The target was a DUF2116 family Zn-ribbon domain-containing protein from a Saprospirales bacterium.

Target sequence: MCKTCMECNSPINGRADKKFCNDDCRSAWHNKSNSDANNFVRTVNKILRRNRRILHKLYQRGETAVNRERLIEEGFAFGYYTNERIAKNGHPQKYCYEVGIVEMDTRNLNLIKMNI

Starting antibody Fv, with heavy (HC) and light (LC) chains each numbered sequentially: VH: QVQLQQSDAELVKPGASVKISCKASGYDFTQYPIHWVKQKPEQGLEWIGYIDPSDGNAKYNEKFKGKATLTADKSSSTAYMQLNSLTSEDSAVYFCKMLDLPYWGQGTTLTVSS VL: DIVMTQSQKFMSTSLGNRVSVTCKASQNIGQSLAWFQQKPGQSPKTLIYSASSRNSGVPDRFTGSGSGTDFTLTINNVQSEDLAEYFCQQSRQLPHTFGGGTKLEIK

Predicted complex (target, then binder):
Amino acid sequence: MCKTCMECNSPINGRADKKFCNDDCRSAWHNKSNSDANNFVRTVNKILRRNRRILHKLYQRGETAVNRERLIEEGFAFGYYTNERIAKNGHPQKYCYEVGIVEMDTRNLNLIKMNI
Amino acid sequence: QVQLQQSDAELVKPGASVKISCKASGYDFTQYPIHWVKQKPEQGLEWIGYIDPSDGNAKYNEKFKGKATLTADKSSSTAYMQLNSLTSEDSAVYFCKMLDLPYWGQGTTLTVSS
Amino acid sequence: DIVMTQSQKFMSTSLGNRVSVTCKASQNIGQSLAWFQQKPGQSPKTLIYSASSRNSGVPDRFTGSGSGTDFTLTINNVQSEDLAEYFCQQSRQLPHTFGGGTKLEIK
């Protein structure tokens, strides 16, 4: 009686490598772990989708030369991107899916679109 | 060095069509829309529309639907504006431009004369 | 359509002075306004975007201000090369629309 179930803390008997008292406890423990990871992924994805929606709206209006204050006003979350590329001219391009930004200086940005 | 080079001035008869070109260089043509603007002497500026070279979609000022057709050729980095059924009202200078940069084409003068 | 109004069509000033070119939108456009300069016989050049952001290479003496419906382009220490027509343009909604222009003369 020297081991306890990782889910319910009940005593377990059996093999030295046994971690759960039954299949129900095993499933519950794994479901909790997967749920926490999925919640984090969903939270980040919501931010990324919101960022994309903001950039896409501005791009569709032809408002592609913007400053940081304009994006802050729209609720854009700086620091959340799907990927980054370096343009031929050396400027980093940060994308939220198919729409991205290029920082031209400390305040000024260009909106760009990925060719798909 | 970003550059927008437009085609030469055109002298055409009423009822004809014309295709004005805007060749882009010095940047990735597919990442920025190209806008078109009409300027008549003493009447100011009118926005015609834009072409998104990444997918070929265009947006038009309702006033120019049916008059103007905007296209882009990725392989030549060239945007085009076709004007149909020309009348004297279409005589103007036409510019291509990038909204987010100080770059305008040099302008293409269209003269429609009988 | 959003109507952009530049109430003064002509302005005259002397070298070194400060001038202000105004632009009024018929409805709230936030900061979605650009200013551009057109010298005689030349294509326009975008000076200011997002109401107050200078494009690269535009001198510090050009400043843009305003938000909502009332916007101003201020030219400090006017130089002879500032002889031009100045237009505003809104990009808040389609179709994009322009002001009627303000011609600046320098005595």

All structures were modeled, so every effect on binding is a prediction rather than a measurement.

Step 1 swapped LC Ser50 to Asp and LC Ser91 to Gln, and computed binding went down. In CDR-L2, Ser50 had hydrogen-bonded to the backbone of target Ala65, while Ser91 in CDR-L3 had grazed target Arg61 and Glu63. The variant could not be placed reliably, leaving the cause unclear. The starting design remained the baseline.

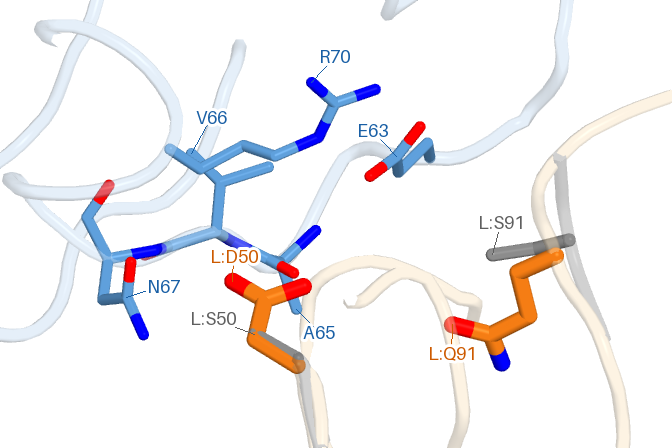
LC Ser50 to Asp and Ser91 to Gln, overlaid on the earlier pose, with old side chains gray, new ones orange, and target residues including Glu63 and Ala65 blue. In every panel, a dashed line is a polar contact in that particular model; the text goes by what most predictions agree on, which may be fewer bonds.

Step 2, HC Asp100 to Gly, was predicted to be beneficial. This CDR-H3 aspartate had rested against target Ala65 and Asn110, whereas glycine hydrogen-bonded to Asn110 through its backbone. Removing a carboxylate that lacked a salt-bridge partner may have reduced the cost of shedding water and let the loop settle. This became the baseline.

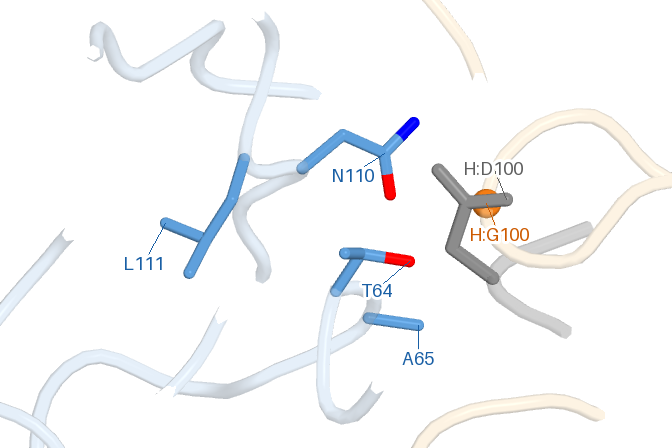
HC Asp100 to Gly beside target Ala65 and Asn110.

Step 3 combined HC Ser54 to Arg with HC Gly100 to His and gave a far poorer predicted binder. Ser54 in CDR-H2 had lain just within reach of target Lys113, and Gly100 had supplied the new backbone bond. No dependable pose emerged, so repulsion from the lysine and crowding by histidine were only possibilities. Neither swap was kept.

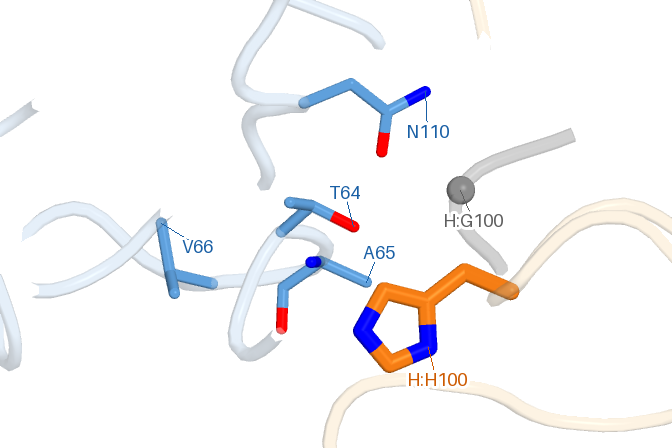
HC Gly100 to His, overlaid on the earlier pose near target Thr64, Ala65 and Asn110.

In step 4, LC Ser50 to Asp and LC Leu94 to Thr were predicted to be strongly deleterious and were dropped. Ser50 had brushed target Ala65 and Val66, and Leu94 in CDR-L3 had leaned on target Arg61. The new binding mode was uncertain. Both pairs containing LC Asp50 had lost ground, suggesting that an acid suited this uncharged patch poorly, though it was never tested alone.

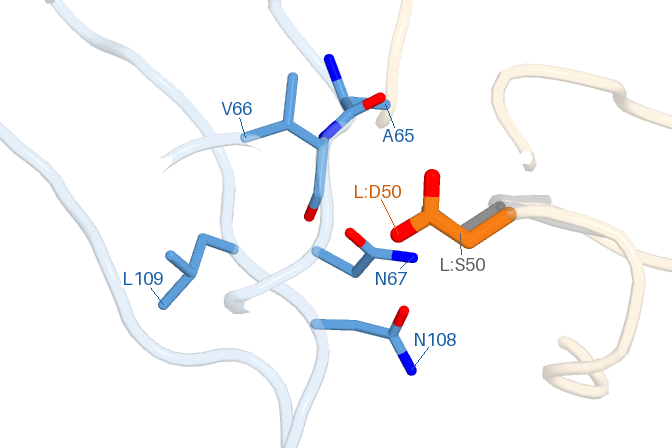
LC Ser50 to Asp, overlaid on the earlier pose near target Ala65, Val66 and Asn67.

Step 5, HC Tyr50 to Phe with LC Arg92 to Lys, was predicted to be neutral. Losing the hydroxyl in CDR-H2 removed a hydrogen bond to the backbone of target Gln60, but the ring lay against Gln60 and Gly62. In CDR-L3, lysine kept a positive charge near target Arg70 and also approached Arg61. LC Ser52 gained a hydrogen bond to target Arg107, but the baseline stood.

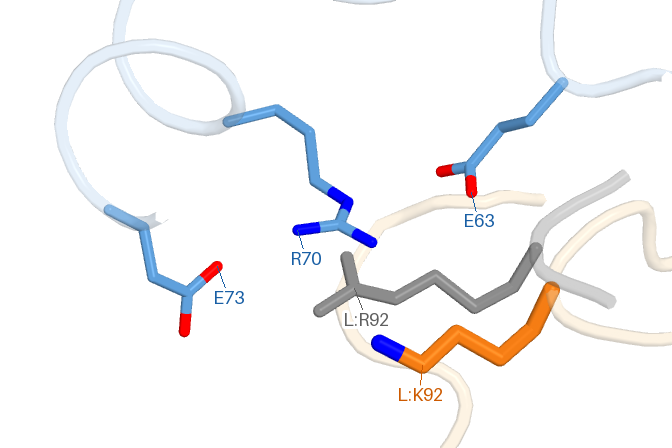
LC Arg92 to Lys with target Glu63, Arg70 and Glu73.

With HC Ser54 to Tyr and LC Ser91 to His in step 6, computed binding fell sharply. The serines had made only glancing contact with target Lys113 and Glu63, respectively. A ring may have been too large at either site, but there was no trustworthy pose to confirm it. Both serines stayed.

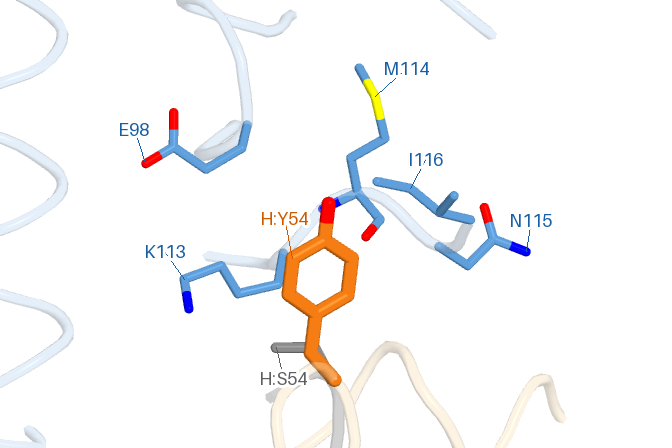
HC Ser54 to Tyr, overlaid on the earlier pose near target Glu98, Lys113 and Asn115.

Step 7 changed HC Leu99 to Ala and HC Pro102 to Gly, producing a far better predicted binder and a new baseline. Leucine had skimmed target Gly62, Thr64 and Ala65, alanine skimmed only Thr64, and position 102 made no lasting contact in either form. HC Tyr50 now packed against target Gln60 and HC Ser54 hydrogen-bonded to target Lys113, although HC Gly100 lost its bond to Asn110. The benefit was probably indirect, with a slimmer, more flexible CDR-H3 letting CDR-H2 seat better.

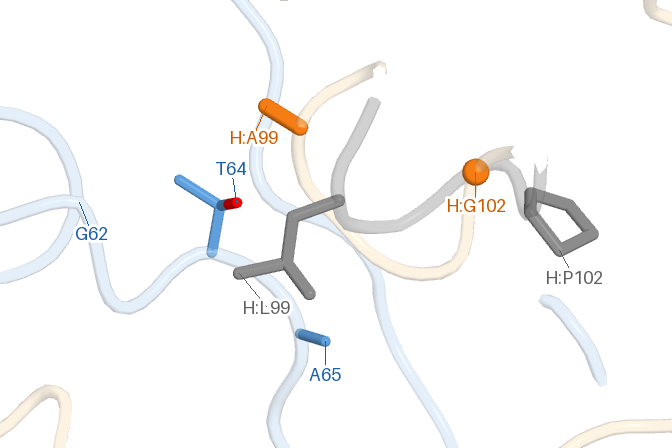
HC Leu99 to Ala and Pro102 to Gly with target Gly62, Thr64 and Ala65.

Step 8, LC Ser50 to Ala with LC His96 to Arg, was predicted to be severely damaging. His96 in CDR-L3 had hydrogen-bonded to the backbone of target Arg61 and sat against Gly62, while Ser50 had only light contacts. A long cation beside Arg61 was the likelier problem, although the variant's placement was unreliable. The pair was discarded.

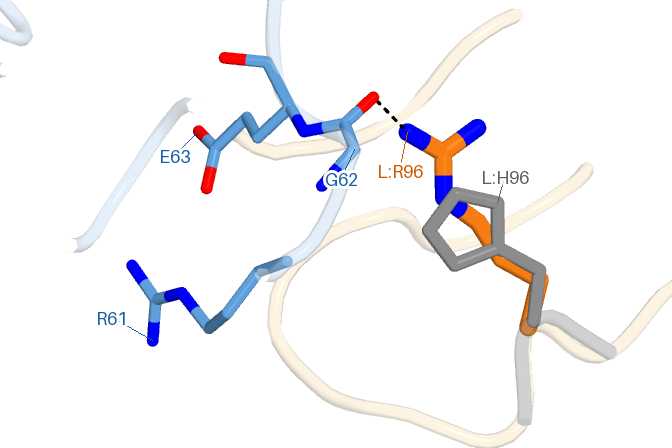
LC His96 to Arg beside target Arg61, Gly62 and Glu63.

Step 9 introduced HC Tyr32 to Val and HC Asp52 to Asn, and computed binding went down steeply. Tyr32 in CDR-H1 had covered target Asn110 and Ile112. Asp52 in CDR-H2 had a hydrogen bond to target Tyr59 and a salt bridge to Lys113. Their replacements scarcely reached the target, and HC Ser54 also let go of Lys113. Losing the ring, the charge or both plausibly explained the drop, and neither swap was retained.

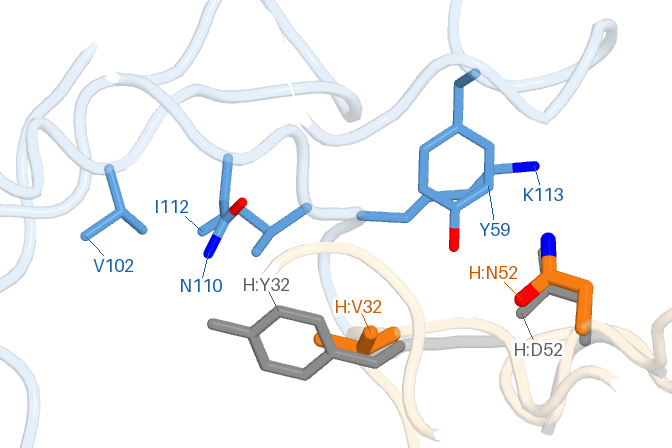
HC Tyr32 to Val and Asp52 to Asn with target Tyr59, Asn110, Ile112 and Lys113.

In step 10, HC Leu101 to Asn was predicted to be tolerated, without a gain. The CDR-H3 leucine had grazed target Met104 and Asn110, while asparagine hydrogen-bonded to Asn110 through both backbone and side chain. These bonds may merely have replaced bonds to water. Leucine stayed.

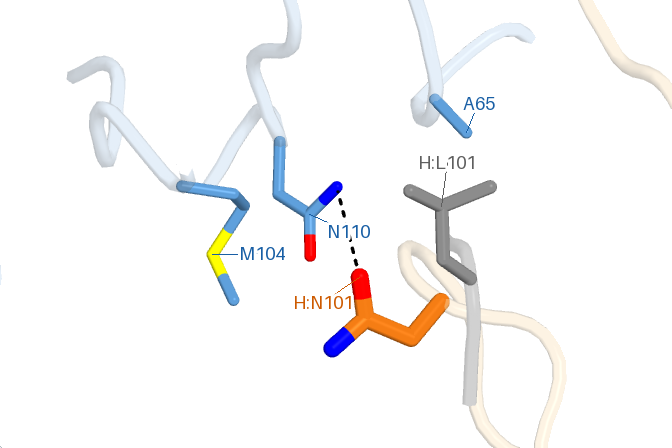
HC Leu101 to Asn near target Met104 and Asn110.

Step 11 paired HC Ala99 to Tyr with HC Leu101 to Ala and yielded a much poorer predicted binder, which was set aside. Tyrosine pressed against target Glu63 and Ala65, and Ala101 hardly met target Asn110. LC Ser32 gained a hydrogen bond to target Arg70, but HC Ser54 lost its bond to Lys113. Bulk at HC 99 may have undone the seating achieved in step 7.

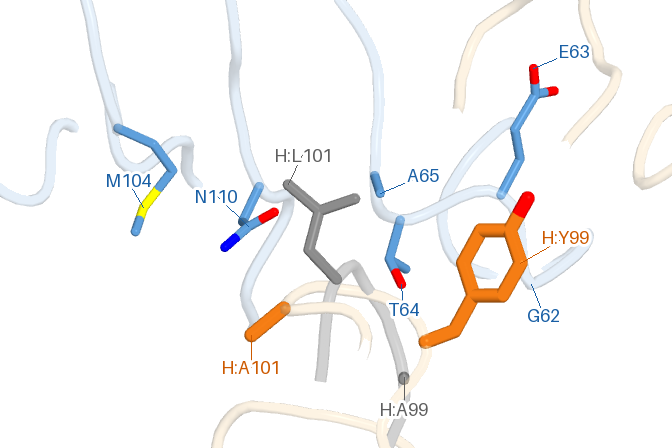
HC Ala99 to Tyr and Leu101 to Ala with target Glu63, Ala65 and Asn110.

Step 12, HC Asp55 to Asn with LC Gly30 to Arg, was predicted to be advantageous, and both swaps entered the baseline. Asn55 in CDR-H2 gave up a salt bridge to target Lys113. In CDR-L1, where glycine had made no stable contact, arginine formed one with target Glu73, despite nearby Arg70. Target Tyr59 lost contact with HC Asp52 but gained a bond to the HC Gln31 backbone. The new LC contact may have outweighed the losses.

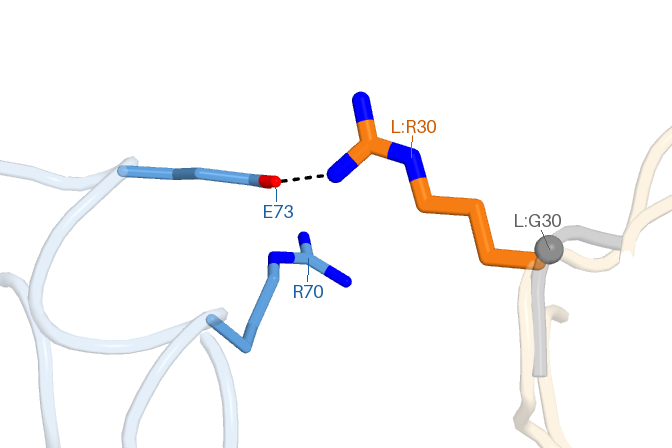
LC Gly30 to Arg near target Arg70 and Glu73, with the old binder overlaid on the new pose.

HC Asn55 to Glu and LC Ser32 to Lys, in step 13, left computed binding about level. Glutamate restored the salt bridge to target Lys113 but came close to the acidic target Glu98, which perhaps offset it. In CDR-L1, lysine traded serine's hydrogen bond to target Arg61 for one to the Ala65 backbone. The baseline was unchanged.

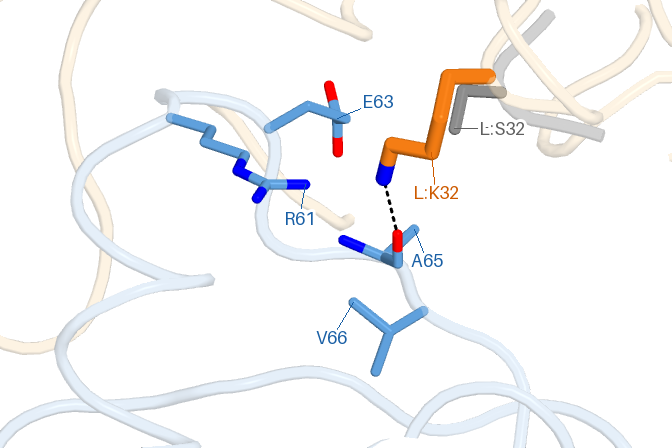
LC Ser32 to Lys with target Arg61, Glu63 and Ala65.

Step 14 swapped LC Arg30 to Asp and LC Arg92 to Glu, and computed binding went up. Arg92 had faced the like charges of target Arg61 and Arg70, whereas glutamate formed salt bridges with both. Asp30 also paired with target Arg70, though it lay near Glu73. Turning repulsion into attraction at this basic patch was the likely benefit, and both swaps were carried forward.

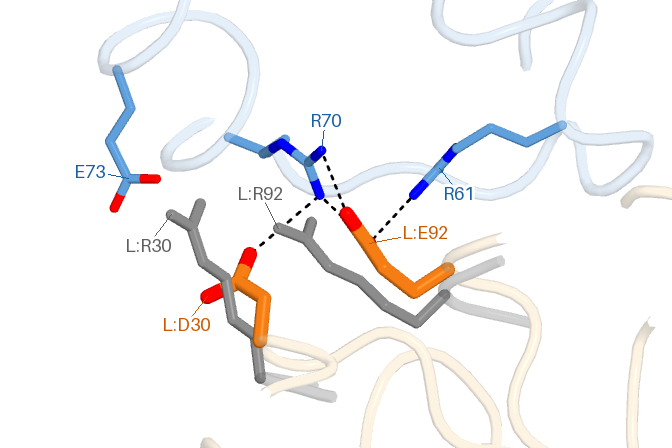
LC Arg92 to Glu and Arg30 to Asp with target Arg61, Arg70 and Glu73.

In step 15, HC Tyr32 to Trp and LC Glu92 to Ile were predicted to be deleterious. Tryptophan added hydrogen bonds to target Thr64, Asn110 and the Leu111 backbone, but its neighbors HC Gln31 and Pro33 lost contacts. Isoleucine forfeited the salt bridges to target Arg61 and Arg70. The larger ring's contacts apparently did not cover these losses, and the baseline held.

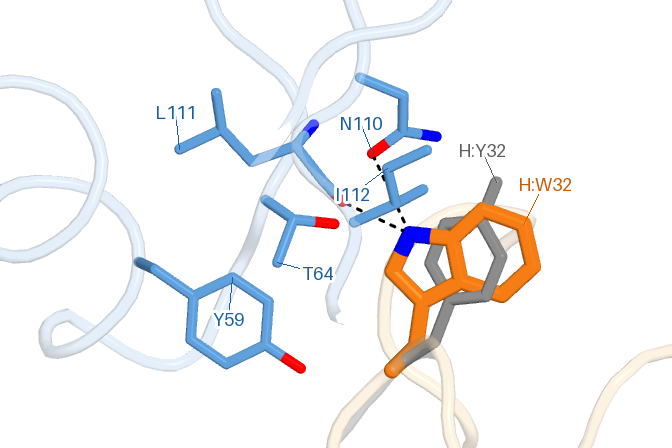
HC Tyr32 to Trp among target Thr64, Asn110, Leu111 and Ile112.

Step 16, HC Gly100 to His with LC Tyr49 to Lys, made a poorer predicted binder and was not adopted. Histidine engaged target Asn110 in place of the backbone hydrogen bonds that glycine by then made to target Glu63 and Thr64. The framework tyrosine had lain against target Ala65 and Asn108, but lysine only brushed Ala65. HC Lys97 also lost its salt bridge to target Glu63. Either swap could have been responsible.

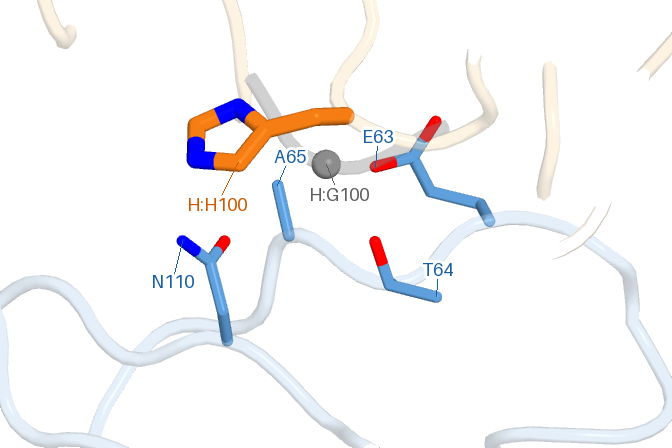
HC Gly100 to His beside target Glu63, Thr64 and Asn110.

LC Asp30 to Lys, in step 17, was predicted to be neutral. The salt bridge moved from target Arg70 to Glu73, and the like-charge neighbor switched the opposite way. Either charge thus met both attraction and repulsion, which probably explained the tie and pointed toward LC Glu92 as the more useful half of step 14. Aspartate stayed.

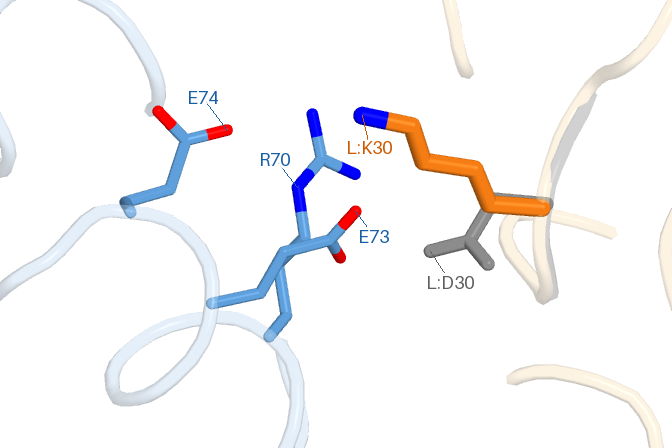
LC Asp30 to Lys near target Arg70, Glu73 and Glu74.

After HC Tyr50 to Thr and HC Ala99 to Met in step 18, computed binding dropped far below the baseline. Threonine lost all of tyrosine's hold on target Gln60 and Gly62. Methionine pressed on target Glu63, which alanine had only grazed, and the salt bridge from HC Lys97 disappeared. New contacts elsewhere seemingly could not offset the missing ring, the added bulk or both, and the pair was rejected.

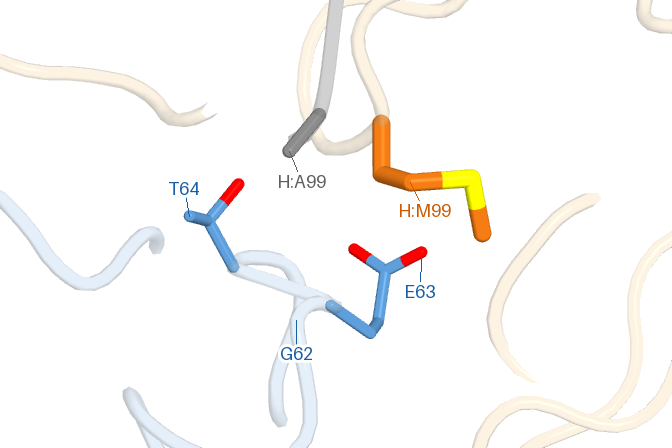
HC Ala99 to Met beside target Gly62, Glu63 and Thr64.

The best design came from step 14 and was a far better predicted binder than the start. It carried HC Asn55, Ala99, Gly100 and Gly102 with LC Asp30 and Glu92.

Final sequence: VH: QVQLQQSDAELVKPGASVKISCKASGYDFTQYPIHWVKQKPEQGLEWIGYIDPSNGNAKYNEKFKGKATLTADKSSSTAYMQLNSLTSEDSAVYFCKMAGLGYWGQGTTLTVSS VL: DIVMTQSQKFMSTSLGNRVSVTCKASQNIDQSLAWFQQKPGQSPKTLIYSASSRNSGVPDRFTGSGSGTDFTLTINNVQSEDLAEYFCQQSEQLPHTFGGGTKLEIK

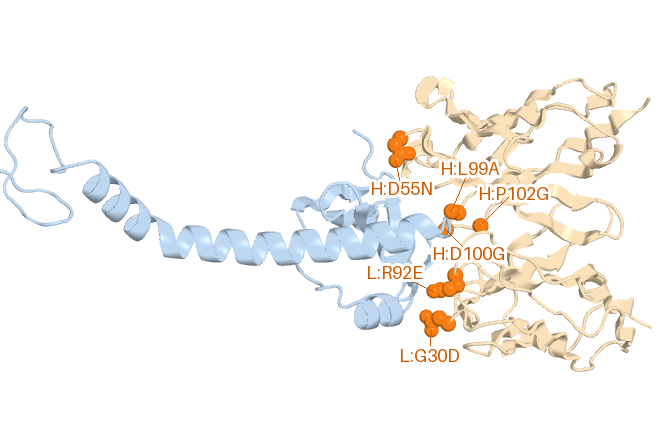
The final complex, with the target pale blue, the binder pale orange and side chains that differ from the start as orange spheres.

Overall, the predictions favored a compact CDR-H3 against the target's Gly62 to Thr64 loop: alanine at HC 99 and glycines at HC 100 and 102, with HC Lys97 pairing with target Glu63. Of these swaps, only Gly100 was tested alone. They also favored complementary charges, with an acid at LC 92 for target Arg61 and Arg70, and HC Asp52 for target Lys113. LC 30 accepted either charge.

Rings carried much of the remaining modeled interface: HC Tyr32 on target Asn110 and Ile112, tyrosine or phenylalanine at HC 50 on target Gln60 and Gly62, LC Tyr49 on target Ala65 and Asn108, and HC His35 and LC His96 on target Gly62. HC Gln31 added hydrogen bonds to target Gln93 and Tyr95. Judging from paired swaps, the predictions argued against bulk at HC 54, 99 and 100 or LC 91, an acid at LC 50, and giving up the rings at HC 32 and 50 or LC 49 and 96.